Substitutions in a nanobody against a DUF2185 protein

The target is a DUF2185 domain-containing protein from Bacillota: MFGKKKVFEDLPNTMVLTTKEVIANKRGILFVSHDADDGMWQFHCGTDVDMEDAMMVALEEIIDFDPAITAIADLPLGWVAWREDITSPWKREEAN

The starting nanobody, numbered sequentially like the target: EVQLVESGGGLVQPGGSLRLSCAASGRTSDIKLMAWFRQAPGQEREFVAGIRGSTGITLYADSVRGRFTNSRDNSKNTLYLQMNSLRAEDTAVYYCAAIVRLYGYSNDPEEAMDYWGQGTLVTVSS

Folding the sequences together gives this model.
Amino acid sequence: MFGKKKVFEDLPNTMVLTTKEVIANKRGILFVSHDADDGMWQFHCGTDVDMEDAMMVALEEIIDFDPAITAIADLPLGWVAWREDITSPWKREEAN
Amino acid sequence: EVQLVESGGGLVQPGGSLRLSCAASGRTSDIKLMAWFRQAPGQEREFVAGIRGSTGITLYADSVRGRFTNSRDNSKNTLYLQMNSLRAEDTAVYYCAAIVRLYGYSNDPEEAMDYWGQGTLVTVSS
């Protein structure tokens, strides 16, 4: 099937974690985690973030912020994805 | 089913400290996030702090950031709220709450909670 677009299987009103750097300060998303323990997604502007700035938002807010984020919508449970900048390809690896 | 029981509320002077506890029982392995809310007289109940069960990642309302510390003892299924530098505006009934599923989230975190405790009163007064 040509042109099949990746979409998140999670509902748009699924709670996800991010930080003020992404939502308030509009920093590009460079690190994504799909956590095995509870199924939660995390979206961050890097790998070295201060989690005191953590925020809960609906998944649809992340997609509205960065519509191209669906490129990693198929990231399996227990995996992370990261990239050097918003124009770089995603790299994926198992977390732990 | 999850049951939540708060304790540790009381009377404290401004600038003082108090530690709240919330004991969780029942199907505690289903809990994905635990949180504290508070309701001051004449106010709507508001989010105070949350903690993710799997990683210990904490979330804070801006009004308490830097003064309150949320923590969890997974071996006892107990959530703690260490409240320092207390102010008169912190006077409220404090509620423990828990989420067991992630979908159905709204901009009102209170509506996202699946289970609630009955509350413990904190009074900050000179």
């Amino acid at each position: 099937m040509f042109g099949k677009k990746k979409v998140f299987e999670d509902l748009p009103n699924t709670m996800v974690l991010t930080t003020k750097e992404v939502i308030a300060n509009k920093r590009g998303i460079l690190f994504v985690s799909h956590d095995a323990d509870d199924g939660m997604w995390q979206f961050h502007c890097g790998t070295d973030v201060d989690m005191e700035d953590a925020m809960m938002v609906a998944l649809e807010e992340i997609i509205d912020f960065d519509p191209a984020i669906t490129a990693i919508a198929d990231l399996p449970l227990g995996w992370v994805a990261w990239r050097e900048d918003i124009t770089s390809p995603w790299k994926r690896e198992e977390a732990n | 089913e999850v049951q939540l029981v708060e304790s540790g509320g009381g009377l404290v002077q401004p600038g003082g400290s108090l530690r709240l506890s919330c004991a969780a029982s029942g199907r505690t392995s289903d809990i994905k996030l635990m949180a504290w809310f508070r309701q001051a007289p004449g106010q709507e109940r508001e989010f105070v702090a949350g903690i993710r069960g799997s990683t210990g990642i904490t979330l804070y309302a801006d009004s308490v950031r830097g003064r309150f510390t949320n923590s969890r003892d997974n071996s006892k299924n107990t959530l703690y709220l260490q409240m320092n530098s207390l102010r008169a505006e912190d006077t409220a009934v404090y509620y423990c709450a828990a989420i067991v599923r992630l979908y159905g989230y709204s901009n009102d975190p209170e509506e996202a909670m699946d289970y609630w405790g009955q509350g413990t009163l904190v009074t900050v007064s000179s």

Every structure and binding effect described here is a computed prediction, not a measurement.

What happens with Y to W at position 103, in the binder's CDR3? The tyrosine packs against target L11. The substitution is predicted to be harmful, and the candidate has no reliable pose. The larger ring may fit poorly against this target loop.

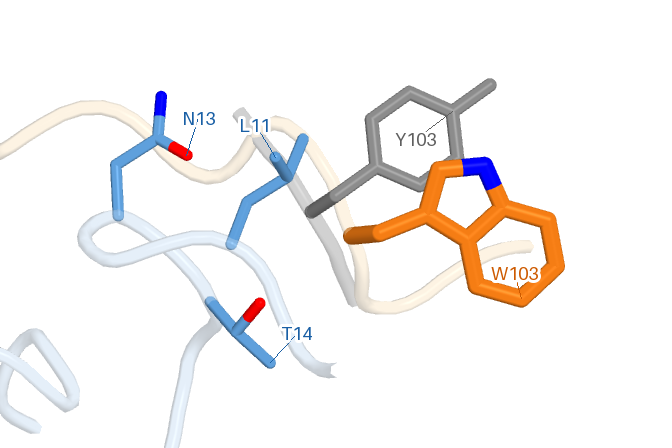
Y to W at position 103 near target L11, N13 and T14, with the old side chain gray, the new one orange and target residues blue. Throughout, dashed lines are the polar contacts of just the one model drawn; the text counts only contacts that most of the models share.

How does the binder fare with L to I at position 59, I to T at 99 and L to F at 102? L59, in CDR2, rests on target A54, M55 and M56. In CDR3, I99 touches target M15, while L102 pairs backbones with M15 and packs against M40. Binding is predicted to diminish sharply. No dependable complex emerges, and the three reshaped hydrophobic contacts cannot be judged separately.

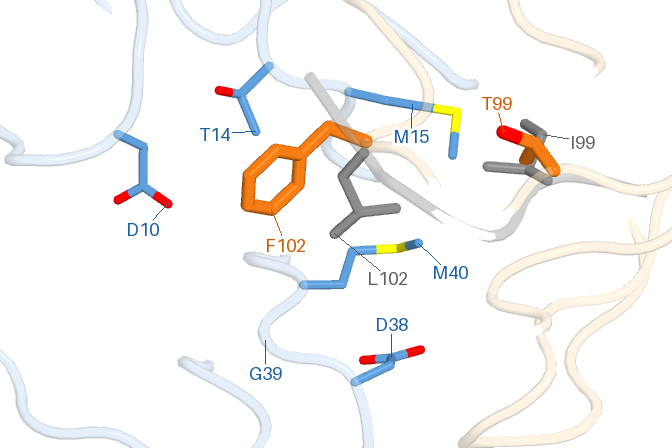
L to F at 102 and I to T at 99, overlaid on the earlier pose near target M15 and M40.

What about R to M at position 52? This CDR2 arginine packs against target D35 and M40 and forms salt bridges with D35 and D38. The candidate is expected to be a much weaker binder, and its placement is uncertain. Methionine is long and flexible but uncharged, so it probably leaves the aspartates without a partner.

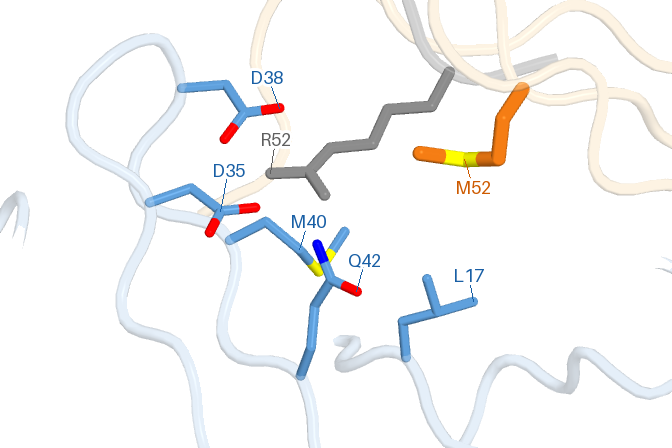
R to M at 52 beside target D35, D38 and M40.

Suppose the substitutions are R to L at position 52, I to W at 57 and Y to L at 103? R52 bridges the target aspartates, I57 in CDR2 lies against target L17 and M51, and Y103 meets target L11. The set is computed to be very unfavorable, with no trustworthy pose. Losing the charge could suffice, though the other substitutions may contribute.

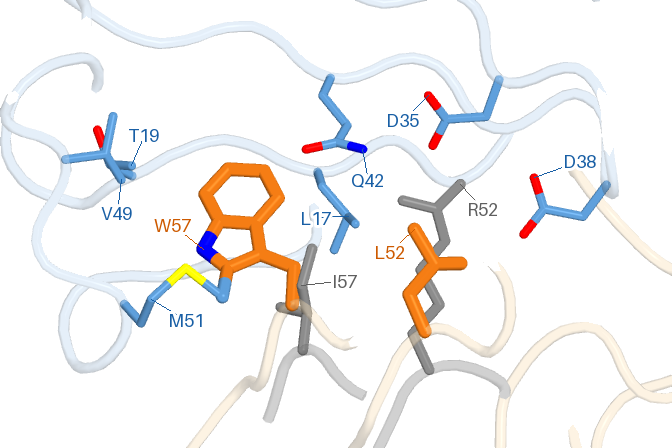
I to W at 57 and R to L at 52 near target L17, D35, D38 and M51.

What follows from K to R at position 32, S to L at 54 and Y to L at 103? K32, in CDR1, grazes target D38. S54, in CDR2, sits against target D37 and hydrogen-bonds to D38, while Y103 rests on target L11. The combination is predicted to be very harmful, and the binder finds no settled position. Leucine cannot replace the serine's hydroxyl, which is one possible cause.

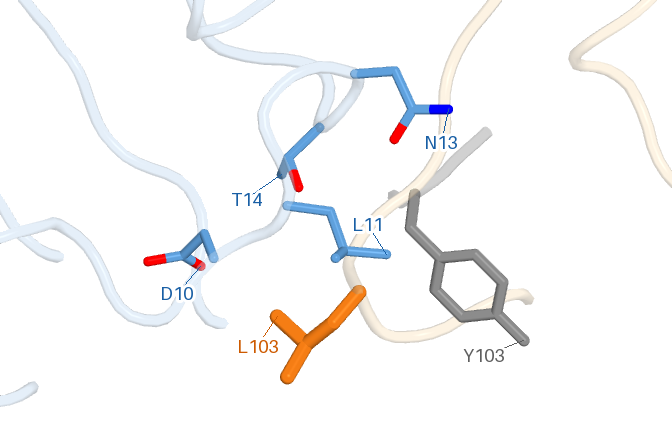
Y to L at 103, overlaid on the earlier pose near target L11 and N13.

What does S to Y at position 54 do alone? The serine contacts target D37 and D38. A far weaker binder is expected, again without a reliable pose. Tyrosine keeps a hydroxyl but carries it beyond a bulky ring, probably too far out for the same hydrogen bond.

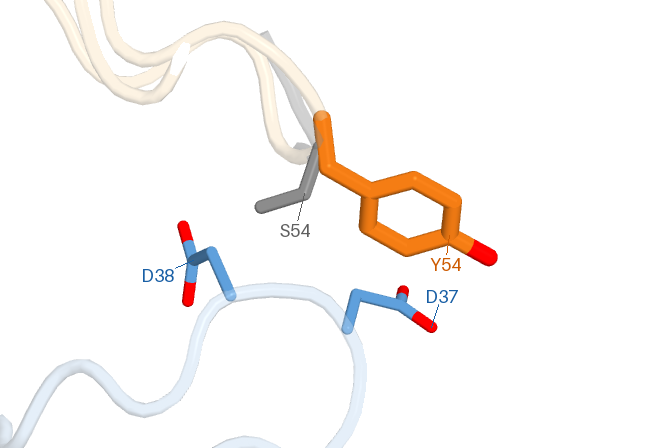
S to Y at 54 beside target D37 and D38.

How do I to G at position 57, G to Y at 104 and Y to N at 105 play out? I57 touches target L17 and M51. In CDR3, G104 and Y105 both pair backbones with target N13, and Y105 also packs against target M15, M56, V57 and A58 and hydrogen-bonds to the M56 backbone. The result is computed to be strongly unfavorable, with no credible complex. Lost hydrophobic surface and lost glycine flexibility are both plausible causes.

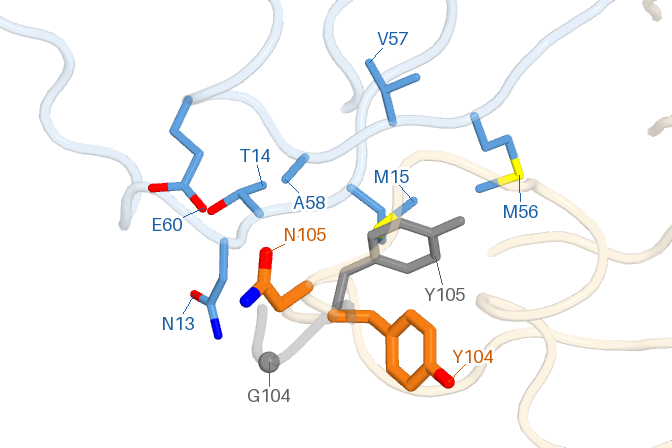
Y to N at 105 and G to Y at 104 near target N13, M15 and M56.

And R to G at position 52 with L to H at 102? The arginine pairs with target D35 and D38, and the leucine contacts target M15 and M40. The pair is predicted to diminish binding greatly, leaving the pose unresolved. Removing the salt bridges and placing a polar ring beside methionine could each be costly.

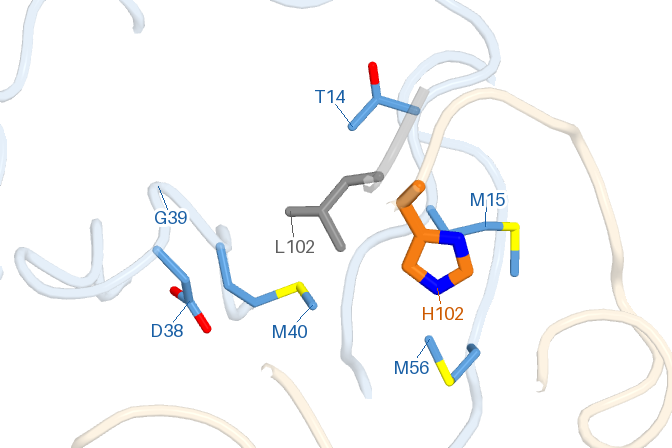
L to H at 102 near target M15 and M40.

What is the effect of I to S at position 99? The isoleucine packs against target M15. This is predicted to be very harmful, and no pose can be trusted. Small, polar serine likely fails to cover the methionine or to support the binder's loop.

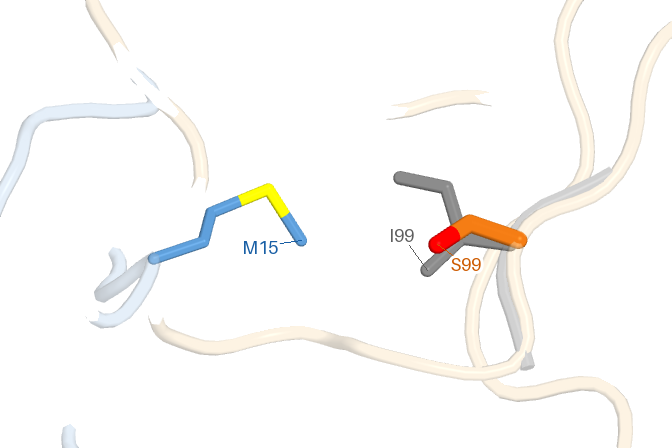
I to S at 99, overlaid on the earlier pose beside target M15.

What about R to K at position 52? The arginine touches target M40 and bridges D35 and D38. The substitution is predicted to boost binding greatly, and this candidate becomes the working design. K52 packs against target L17 and M40 and forms salt bridges with D35, D37 and D38. Binder R65 gains a salt bridge to target D53, binder L102 packs against target M15, and binder N107 hydrogen-bonds to the target's A58 backbone. Lysine's compact charged tip may fit among the aspartates better than arginine's broad one.

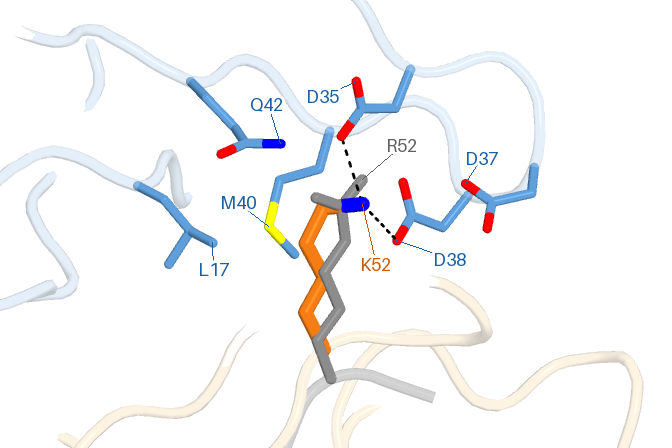
R to K at 52 among target L17, D35, D37, D38 and M40.

With K52 in place, what comes of G to A at position 53, I to M at 99 and S to G at 106? G53 skims target D38, I99 meets target M15, and S106 has no lasting contact. The set is computed to be favorable, and all three enter the working design. A53 makes no steady contact, M99 stays on target M15, and G106 brushes target N13. Binder L33, I57 and L102 gain packing on target M56, L17 and T14, respectively. Binder F47 leaves target M56, and the recent R65 bridge and L102 packing on M15 disappear. A more pliable CDR3 may settle better, but no substitution can be singled out.

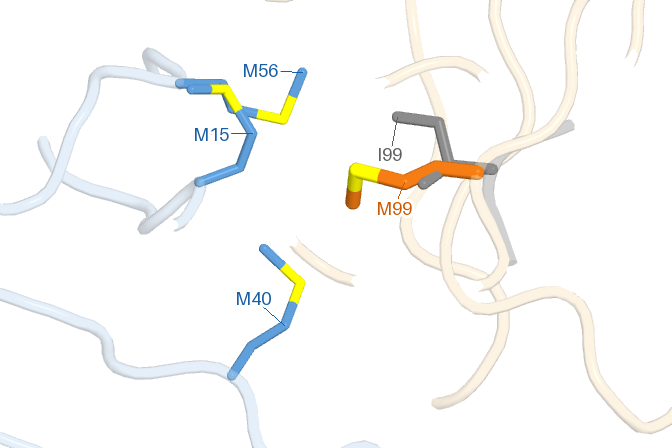
I to M at 99 near target M15, M40 and M56.

What if K to R at position 52 accompanies G to S at 106? K52 now contacts target L17, M40, D35 and D38, and G106 grazes target N13. This candidate is expected to bind far more weakly. Both new residues keep those contacts, but binder S54, I57 and L102 lose packing on target D37, L17 and T14, respectively. Given the earlier comparison at 52, arginine's bulk is the likelier cause.

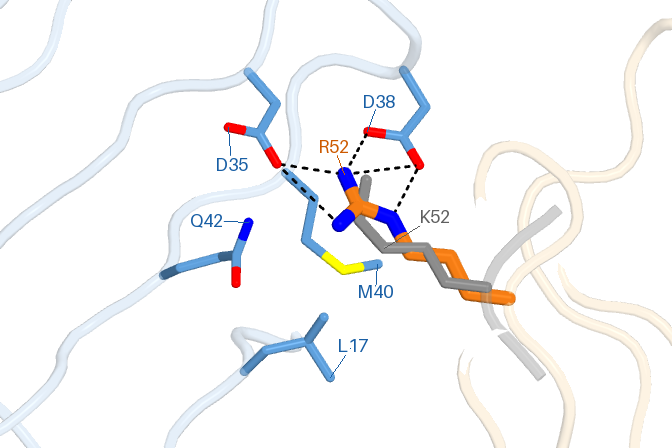
K to R at 52 near target L17, D35, D38 and M40.

How about L to P at position 33 and Y to I at 103? L33, in CDR1, rests on target M56, and Y103 on target L11 and N13. The pair is predicted to be highly harmful, with no dependable pose. Proline may distort the backbone, and isoleucine lacks tyrosine's flat face.

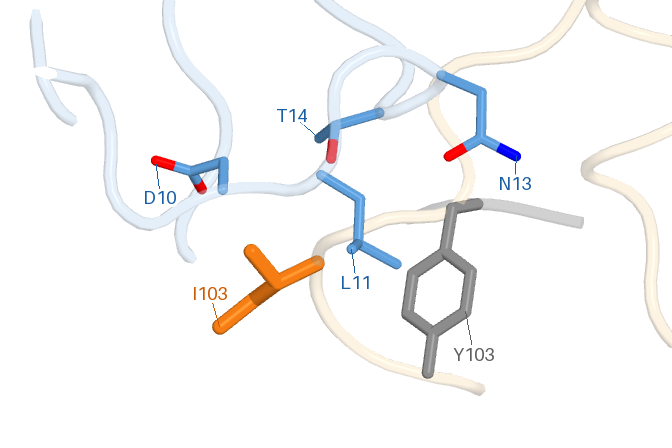
Y to I at 103, overlaid on the earlier pose near target L11 and N13.

What does I to Y at position 57 bring? The isoleucine packs against target L17 and M51. The substitution is computed to be unfavorable. Tyrosine keeps both contacts and adds target A54, so the contacts do not explain the loss.

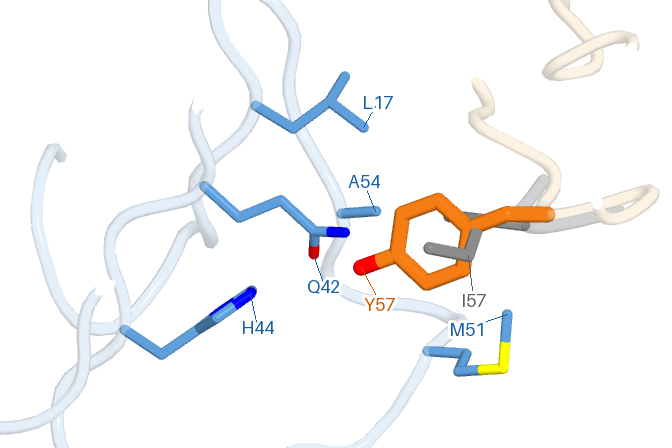
I to Y at 57 near target L17, M51 and A54.

What happens with L to V at position 33 and D to E at 108? L33 lies on target M56, and D108 in CDR3 only brushes target M15. Together they are predicted to be helpful, and both join the working design. Each keeps its contact, and binder M99 now also reaches target M56, although binder I57 and L102 lose packing on target L17 and T14. The smaller valine may make room for M99, but its effect is not isolated.

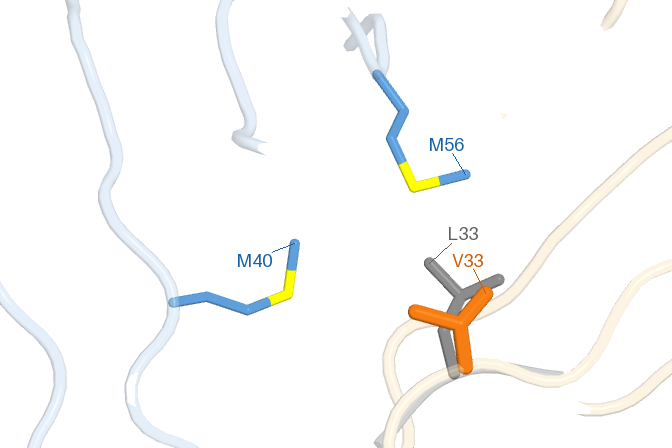
L to V at 33 near target M40 and M56.

How do S to G at position 54, I to L at 57 and G to D at 106 compare? S54 contacts target D37 and D38, I57 meets target M51, and G106 skims target N13. A steep fall in binding is predicted. G54 loses the hydrogen bond and merely grazes D37, while L57 and D106 keep their predecessors' contacts. Binder V33 shifts from target M56 to M40, and binder K52 gains packing on target D38. The missing hydroxyl is a plausible cause, as is extra negative charge near an acidic target.

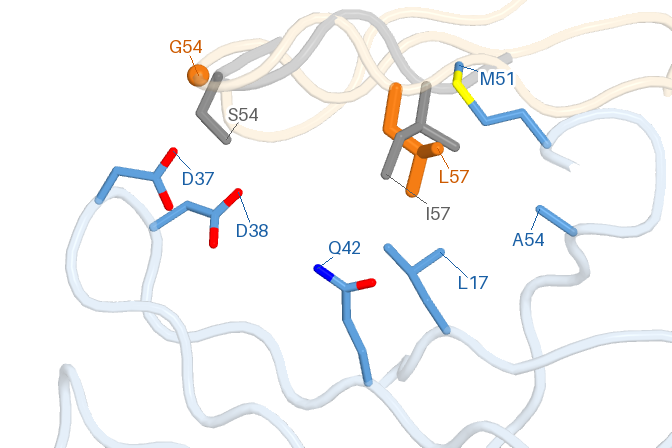
I to L at 57 and S to G at 54 near target D37, D38 and M51.

What of Y to P at position 105, G to S at 106 and M to F at 113? Y105, by now, only grazes target N13, as does G106, and M113 brushes target M56. The set is predicted to be harmless, with no clear gain, so the working design stays. P105 and S106 remain marginal, while F113 packs on target M56 and binder V33 loses that contact, perhaps an even trade. This tolerance of S106 also points toward arginine as the cause of their earlier joint loss.

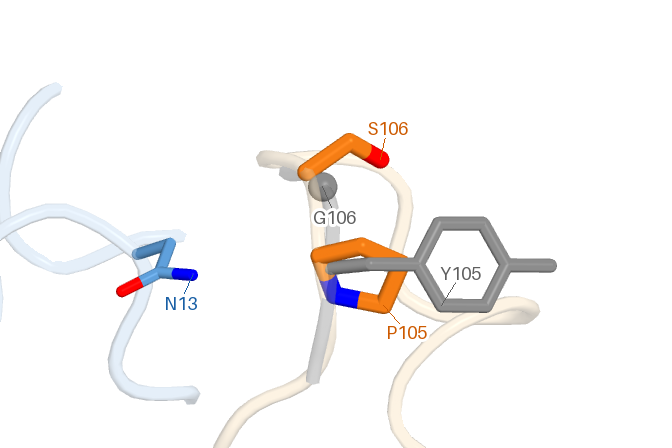
G to S at 106 and Y to P at 105 beside target N13.

The best design carries V33, K52, A53, M99, G106 and E108. It has a confidently modelled interface and is expected to be a much stronger binder than the start: EVQLVESGGGLVQPGGSLRLSCAASGRTSDIKVMAWFRQAPGQEREFVAGIKASTGITLYADSVRGRFTNSRDNSKNTLYLQMNSLRAEDTAVYYCAAMVRLYGYGNEPEEAMDYWGQGTLVTVSS

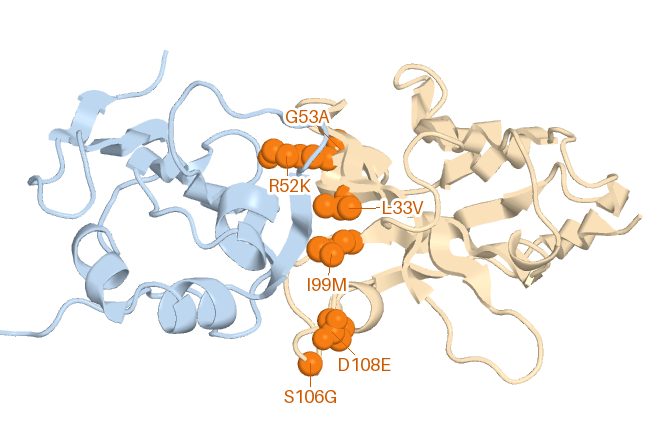
The final complex, with the target pale blue, the binder pale orange and side chains that differ from the start as orange spheres.

The predictions favor a positive charge at binder position 52, lysine above arginine, facing target D35 and D38, with a small hydrogen-bonding serine at 54. They favor hydrophobic cover for target M15, M40, M51 and M56, supplied by binder V33, I57, L59, M99, L102 and P109. Binder L102 and G104 add backbone hydrogen bonds to target M15 and N13, Y103 rests on target L11, and binder D62 and N107 pair with target K20 and E60. Binder positions 105 and 106 appear more forgiving in the final pose. The predictions argue against an uncharged residue at 52, tyrosine at 54 or 57, serine at 99 and tryptophan at 103.